The target, an MmcQ/YjbR family DNA-binding protein from Litorimonas: MALFDAISDFALSLPGAYMTEQWMGSHVFKISDDKMFCVLRPGKPNMLIKLGSIESRELLIEAGVAEIHTHMKRGSWADLLTDKLEKDDILARVEESYALVRFGLTKARQAALPPYPG

The starting antibody Fv: VH: EVQLVESGGGLVQPGGSLRLSCAASGYTFSLYSIHWVRQAPGKGLEWIGGIQRFEGTTIFSPKFKGRFTISADTSKNTAYLQMNSLRAEDTAVYYCARALLLWVLGYWGQGTLVTVSS VL: DIQMTQSPSSLSASVGDRVTITCRASSSIGSIYLHWYQQKPGKAPKLLIYSASILKSGVPSRFSGSRSGTDFTLTISSLQPEDFATYYCQQTLVLVTFGQGTKVEIK

The two are predicted to dock like this:
């Protein structure tokens, strides 16, 4: 089983990534000091991730593969519908979210993480 | 659908210059790195360098620093490889490729042949 | 810099054979940084496996990848006619380096 575990394993393979259970059993993947980049909910066919722009979010919502998360309406966060996407695209979006969060850190916090090709 | 189309290859004399283009479509240009890879006849793959996502910083294999430059025009969704002081050993098929994630090259163009000969 | 050494450089095999190709990194790299490509004559390379063991969508399940220390292995469990190609590994931890390639030919 497959997709949830594949996403979780991949997210944890990213440099400096760790997971905490929060919000009634959600798996929250983070780097540095409490900076989340991916949220999975057991039994739910979605994942919360950061997108590169609000324009990208709008296009994905229009295409029927993303939704606005109730508590993350601002910015470019969205729930991707993982049952409507191919695995490669899902993992690419996890990595994209990781990269956006990582490059938003201070230089000192980035330097404290293992190497990551940009 | 992600597509990459190289152009600008052809016959050039030693010491000449040539600019290759990589026209990209089907995705948001700035969210993924673009890389140039060449392959001499009968030989293996050789990474030249790329343009990193987001900020557009260029990176190069040490072998090509100084003679080759890489740039992009985001308004045209196009990356370029400028090659100067060409030599016979630069004869190769030149590919552009877009990252799937990290610097994993998930999407490739068809290649364009550059022949450096008197 | 990280060097990637593939072995063998070439091999001959029959349809149905189990084929293994090894890529050795000159220093330790994480699995996330090792990838495999297939290239047929006159065609661009195609991504086959990324992060050592994740199959690209559309790649048949007869392909698999694994790691043991600095050795990464591509395995084709039962070679098919369309699998005769050249295979390259790629590392992405320190810049980019491809292995020199392994040509798989019909016996």
């Amino acid at each position: 089983m497959a997709l949830f575990d594949a996403i979780s394993d991949f997210a944890l393979s990213l440099p400096g990534a760790y997971m905490t259970e929060q919000w009634m059993g959600s798996h929250v993947f983070k780097i540095s000091d409490d900076k989340m980049f991916c949220v999975l909910r057991p039994g739910k066919p979605n994942m919360l991730i950061k997108l590169g722009s609000i324009e990208s979010r709008e296009l994905l919502i229009e295409a029927g593969v993303a939704e606005i998360h109730t508590h993350m309406k601002r910015g470019s966060w969205a729930d991707l519908l993982t049952d409507k996407l191919e695995k490669d695209d899902i993992l690419a979006r996890v990595e994209e979210s990781y990269a956006l969060v990582r490059f938003g850190l201070t230089k000192a916090r980035q330097a404290a993480l293992p190497p990551y090709p940009g | 659908e992600v597509q990459l189309v190289e152009s600008g290859g052809g016959l050039v004399q030693p010491g000449g210059s040539l600019r290759l283009s990589c026209a990209a479509s089907g995705y948001t240009f700035s969210l993924y790195s673009i890389h140039w890879v060449r392959q001499a006849p009968g030989k293996g793959l050789e990474w030249i360098g790329g343009i990193q996502r987001f900020e557009g910083t260029t990176i190069f294999s040490p072998k090509f620093k100084g003679r080759f430059t890489i740039s992009a025009d985001t308004s045209k969704n196009t990356a370029y490889l400028q090659m100067n002081s060409l030599r016979a050993e630069d004869t190769a098929v030149y590919y552009c490729a877009r990252a799937l994630l990290l610097w994993v090259l998930g999407y490739w163009g068809q290649g364009t042949l550059v022949t450096v000969s008197s | 810099d990280i060097q990637m050494t593939q072995s063998p450089s070439s091999l001959s095999a029959s349809v149905g054979d189990r084929v293994t190709i090894t890529c050795r990194a000159s220093s330790s790299i994480g699995s996330i940084y090792l990838h495999w490509y297939q290239q047929k004559p006159g065609k661009a390379p195609k991504l086959l496996i990324y992060s050592a063991s994740i199959l690209k969508s559309g790649v048949p399940s007869r392909f698999s990848g694994s790691r043991s220390g600095t050795d990464f292995t591509l395995t084709i469990s039962s070679l098919q006619p369309e699998d005769f190609a050249t295979y390259y590994c790629q590392q992405t931890l320190v810049l980019v380096t491809f292995g020199q390639g392994t040509k798989v030919e019909i016996k």

Antibody residues are marked HC (heavy chain) or LC (light chain) and numbered sequentially along each chain; unmarked residues belong to the target. All structures and binding effects here are computed, not measured, and may be mistaken.

The site combines helical surface with neighboring loops. In the starting model, HC Leu101 rests against the helical residues Phe10, Leu91, Ala92 and Glu95, while HC Arg53 forms a salt bridge with Glu95. LC Tyr50 and LC Ser57 hydrogen-bond to Asp88, and LC Tyr33 and HC Trp103 lie against Pro117 in the C-terminal loop.

The first candidate changes HC Thr28 to Ile in CDR-H1 and is predicted to boost binding. Threonine has no steady partner, whereas isoleucine settles against Leu59 and Leu60. Trading a hydroxyl for more hydrocarbon probably lets the loop cover these nonpolar helical residues. This candidate becomes the parent sequence.

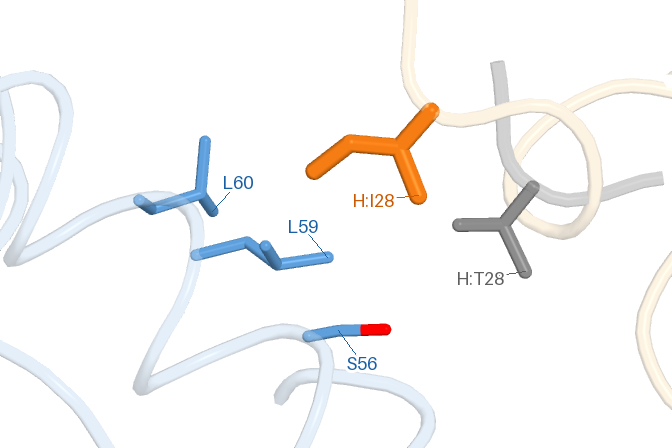
HC Thr28 to Ile beside Ser56, Leu59 and Leu60, with the old side chain gray, the new one orange and target residues blue. Only one of the repeated predictions is pictured each time, with dashes for its possible hydrogen bonds; the text follows the consensus of the predictions, so the two can differ.

Changing HC Leu31 to Ser, in the same loop, is predicted to diminish binding sharply. Leucine only grazes Ser56, Arg93 and Glu96, and serine keeps no steady contact. The antibody also shifts: LC Ile32 leaves Leu14 and Pro15, and LC Ser57 loses a hydrogen bond to Asp88. The leucine's bulk may help seat the whole Fv.

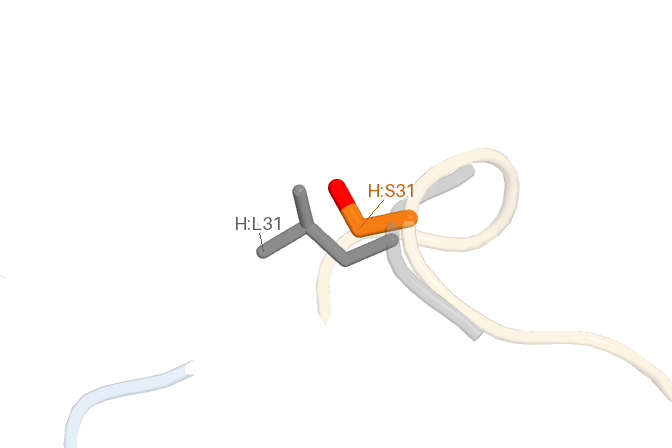
HC Leu31 to Ser, with the old binder laid onto the new pose and no target residue near enough to draw.

In CDR-H3, HC Leu101 to Pro is predicted to diminish binding greatly. Leucine fills the largely nonpolar surface of Phe10, Leu91, Ala92 and Glu95; with proline, the antibody cannot be placed reliably. Proline's shorter reach and constrained backbone could both spoil this fit.

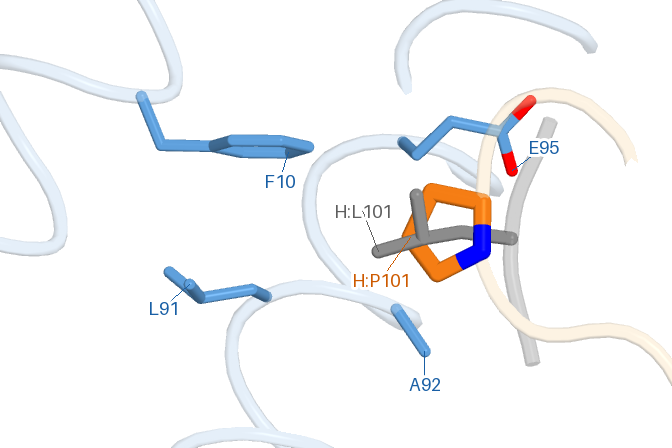
HC Leu101 to Pro, with Phe10, Leu91, Ala92 and Glu95.

A large predicted loss of binding follows from HC Tyr32 to Pro in CDR-H1. Tyrosine both lies against Arg93 and hydrogen-bonds to it, and the variant has no dependable bound arrangement. Proline lacks the aromatic face and hydroxyl that suit an arginine, and may also distort the loop.

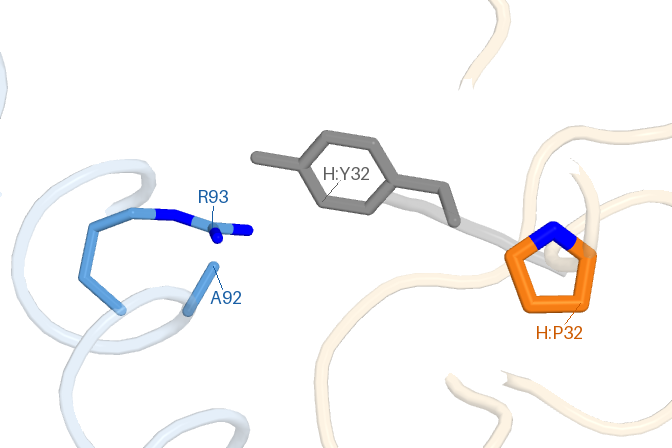
HC Tyr32 to Pro, laid onto the earlier pose, with Ala92 and Arg93.

HC Phe54 to Leu, in CDR-H2, is expected to diminish binding considerably. The ring contacts Gly52, Glu96 and the target's Leu100, but the replacement finds no steady partner. As the pose shifts, HC Arg53 moves its salt bridge from Glu95 to Glu96, HC Trp103 leaves Pro117, and LC Ile32 leaves Ser13. Nonpolar character alone seems insufficient here.

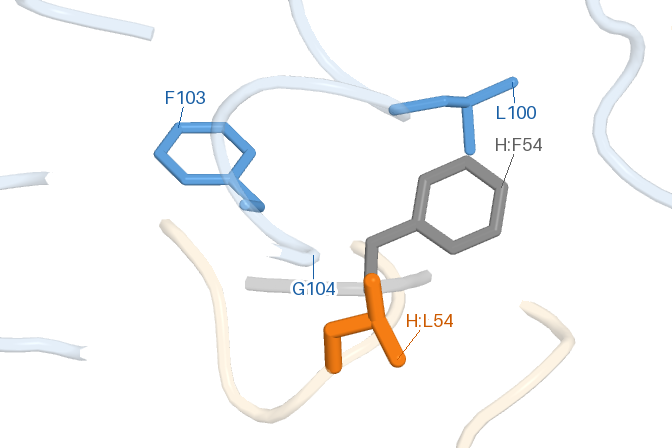
HC Phe54 to Leu, with the old binder laid onto the new pose, near the target's Leu100, Phe103 and Gly104.

With HC Gln52 to Met, also in CDR-H2, predicted binding falls steeply. Glutamine merely brushes Pro117 and Gly118, yet methionine leaves the pose uncertain. Such faint contacts do not explain the loss, though the amide might support the antibody's own loop structure.

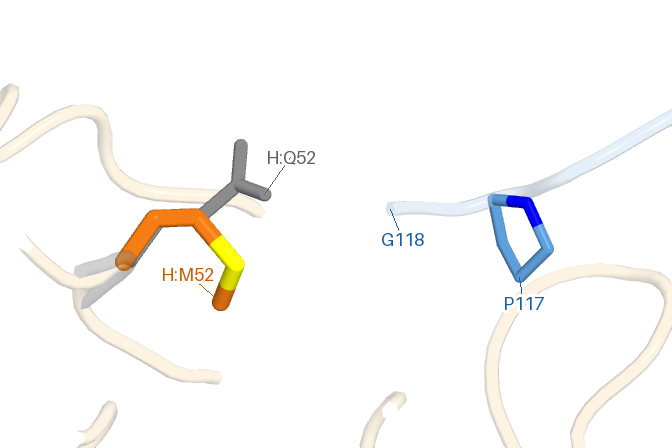
HC Gln52 to Met, laid onto the earlier pose, with Pro117 and Gly118.

In CDR-L2, LC Leu55 to Arg is predicted to leave binding essentially unchanged. Both residues only skim Lys87 and Asp88, and the added charge forms no salt bridge. The side chain apparently contributes little, and the parent sequence keeps leucine.

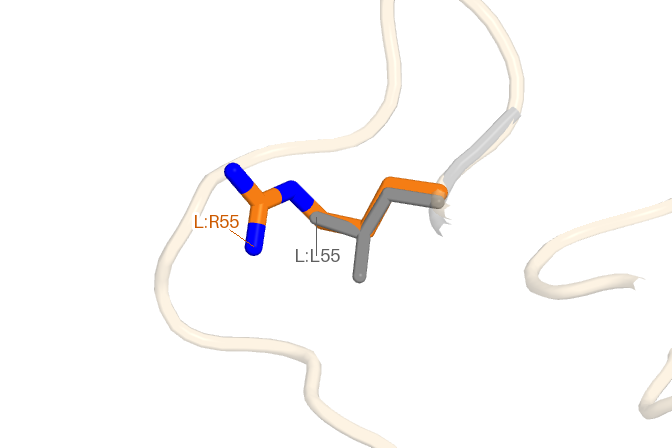
LC Leu55 to Arg, with no target residue near enough to draw.

LC Leu93 to Ser, in CDR-L3, is predicted to boost binding. Leucine makes glancing contact with Pro115 and Pro117, and serine with Pro117 alone. No new interaction accounts for the gain; a small polar residue may simply sit more comfortably at this edge. The replacement joins HC Ile28 in the parent sequence.

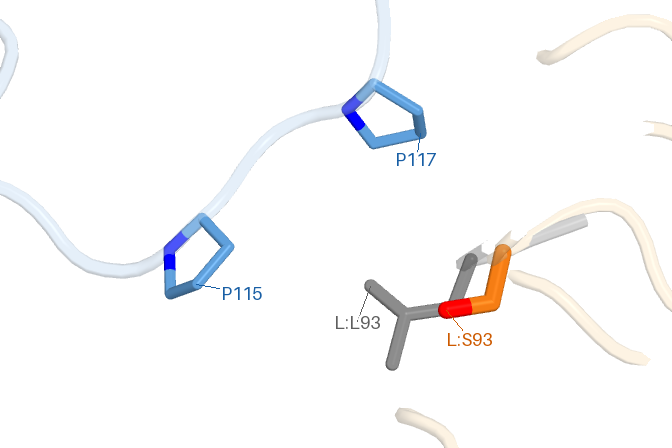
LC Leu93 to Ser beside Pro115 and Pro117.

On this updated background, HC Leu31 to Ser is again predicted to diminish binding sharply. The parent's leucine now nestles against Leu60 and Arg93, with its backbone hydrogen-bonded to Arg93. Serine gives up these interactions and only grazes Ser56 and Glu96, a loss not offset by a new hydrogen bond from HC Trp103 to the Gly118 backbone. Both results suggest that this position needs more nonpolar bulk than serine offers.

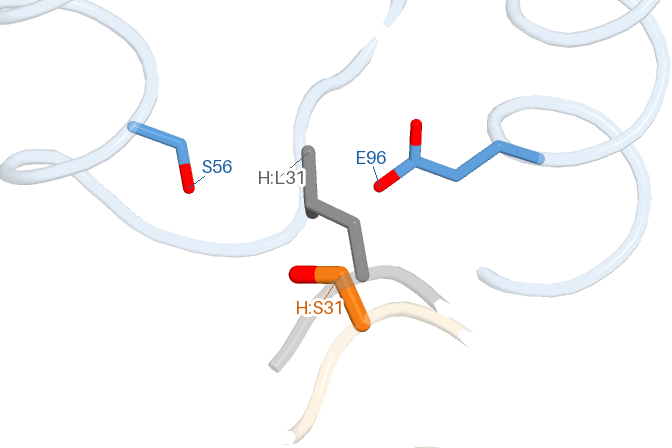
HC Leu31 to Ser, with the old binder laid onto the new pose, near Ser56 and Glu96.

Predicted binding drops markedly when LC Ile54 changes to Phe in CDR-L2. Either side chain contacts Phe10 and Leu91, so the partners alone do not explain the difference. A broad, rigid ring may fit poorly in a space that suits isoleucine.

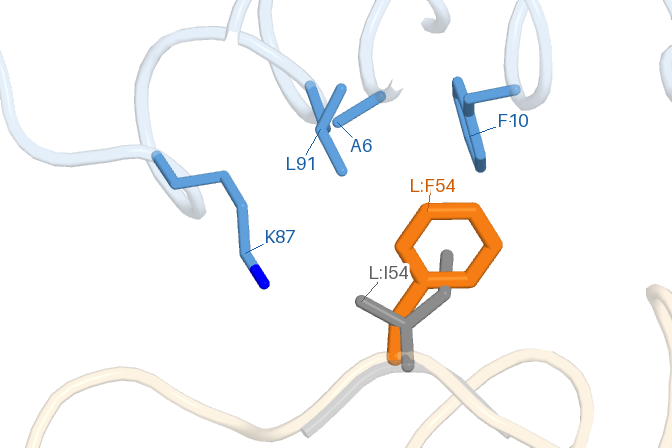
LC Ile54 to Phe, with Ala6, Phe10, Lys87 and Leu91.

The replacement of LC Ile32 by Ser in CDR-L1 is predicted to diminish binding. Isoleucine leans on Ser13, which serine scarcely reaches, while elsewhere HC Phe54 gains contact with Gly52. The shorter side chain probably leaves this margin of the site less well covered.

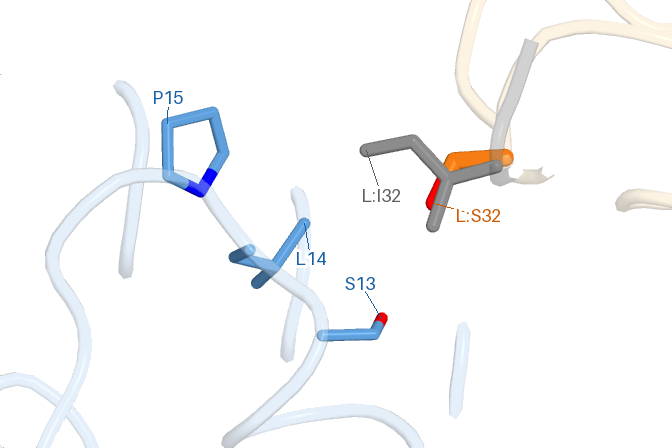
LC Ile32 to Ser, with Ser13, Leu14 and Pro15.

HC Leu102 to Ile, in CDR-H3, is predicted to diminish binding substantially. Both isomers lie against Glu95 and Tyr116, so the contacts offer no clear cause. Isoleucine branches closer to the backbone, which could alter the fit or the loop's conformation.

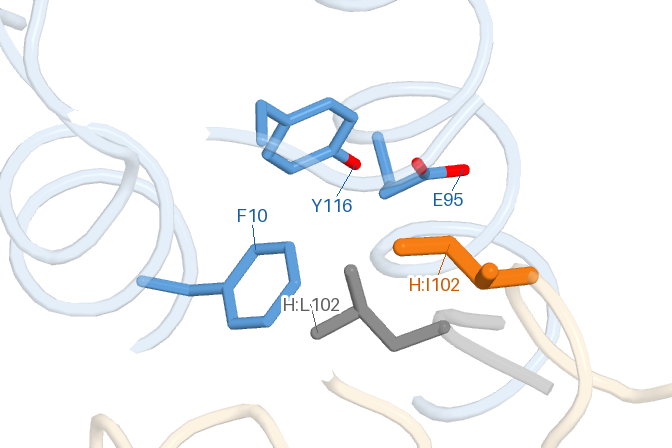
HC Leu102 to Ile, with Phe10, Glu95 and Tyr116.

At the same position, HC Leu102 to Met is also predicted to diminish binding, though less severely. Methionine retains Glu95 and Tyr116, but HC Ile28 loses contact with Leu59, and LC Lys56 with Asp88. Since neither an isomer nor a flexible, unbranched chain matches leucine, its particular shape appears to matter.

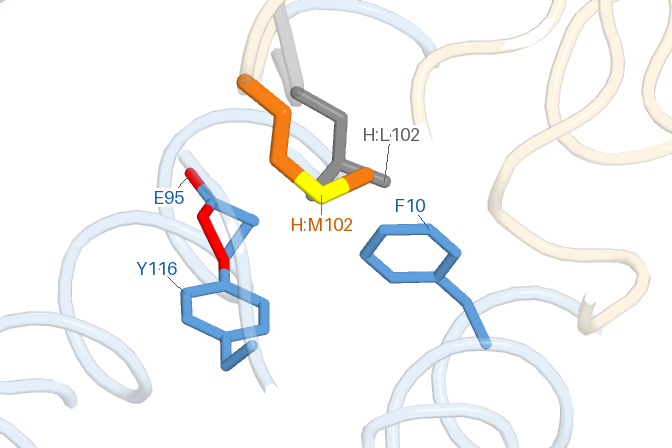
HC Leu102 to Met, with Phe10, Glu95 and Tyr116.

For HC Phe54 to Asp, the prediction is greatly diminished binding. In the current parent the ring only brushes Glu96, but with aspartate no reliable pose emerges. Repulsion from Glu96 is possible; however, neutral leucine also fares badly, so loss of the aromatic ring is the likelier shared cause.

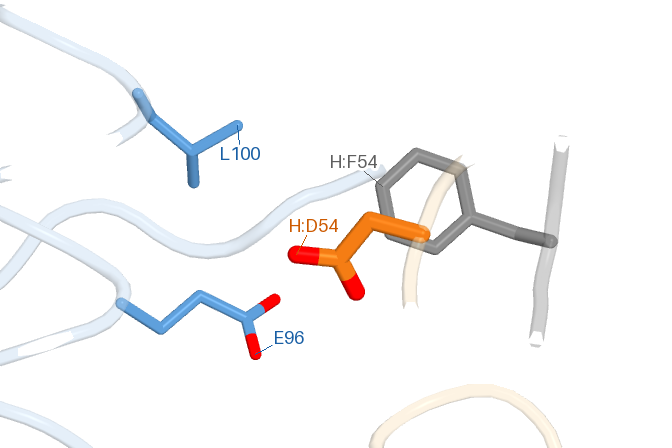
HC Phe54 to Asp, laid onto the earlier pose, with the target's Glu96 and Leu100.

Next door, HC Arg53 to Asn is predicted to diminish binding severely. Arginine now makes only slight contact with Glu96, yet the asparagine variant cannot be positioned with confidence. That contact explains little, although a long, positive side chain may complement the acidic Glu95 and Glu96, as its salt bridges in earlier models suggest.

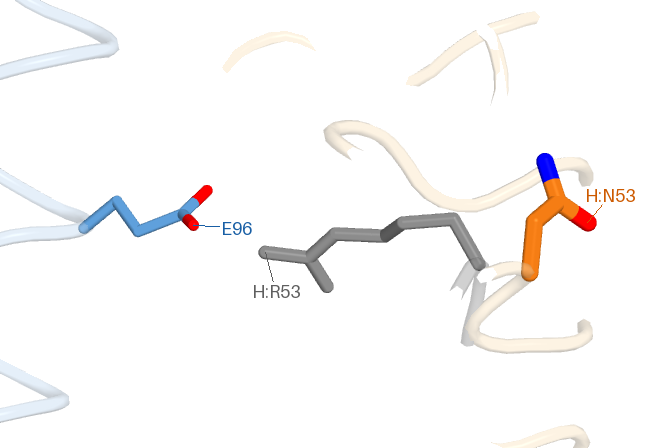
HC Arg53 to Asn, laid onto the earlier pose, with Glu96.

The best design overall carries HC Thr28 to Ile and LC Leu93 to Ser. Its interface is modelled with confidence, and it is predicted to bind far better than the starting antibody.

Its sequence: VH: EVQLVESGGGLVQPGGSLRLSCAASGYIFSLYSIHWVRQAPGKGLEWIGGIQRFEGTTIFSPKFKGRFTISADTSKNTAYLQMNSLRAEDTAVYYCARALLLWVLGYWGQGTLVTVSS VL: DIQMTQSPSSLSASVGDRVTITCRASSSIGSIYLHWYQQKPGKAPKLLIYSASILKSGVPSRFSGSRSGTDFTLTISSLQPEDFATYYCQQTSVLVTFGQGTKVEIK

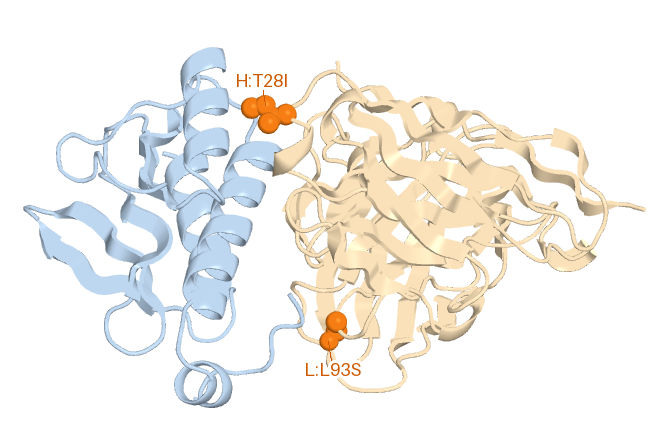
The whole final complex, with the target pale blue, the binder pale orange and the side chains that differ from the start as orange spheres.

The predictions favor a binder that covers this target's helices with closely fitted aliphatic side chains: HC Leu101 and LC Ile54 over Phe10 and Leu91, HC Leu102 against Glu95 and Tyr116, and HC Ile28 and HC Leu31 around Leu60. HC Tyr32 adds a ring against Ala92 and Arg93 and, in the final model, a hydrogen bond to Asp89. LC Tyr50 and LC Ser57 supply hydrogen bonds to Asp88, though neither is varied here. At the margins, the models prefer isoleucine at LC 32 and the smaller serine at LC 93, and tolerate leucine or arginine at LC 55.

They also favor keeping HC Gln52, Arg53 and Phe54, despite their sparse final contacts. The replacements they disfavor include proline at HC 32 or 101, serine at HC 31 or LC 32, an aromatic ring at LC 54, and even conservative exchanges at HC 102, where touching the same target residues does not ensure the same predicted binding.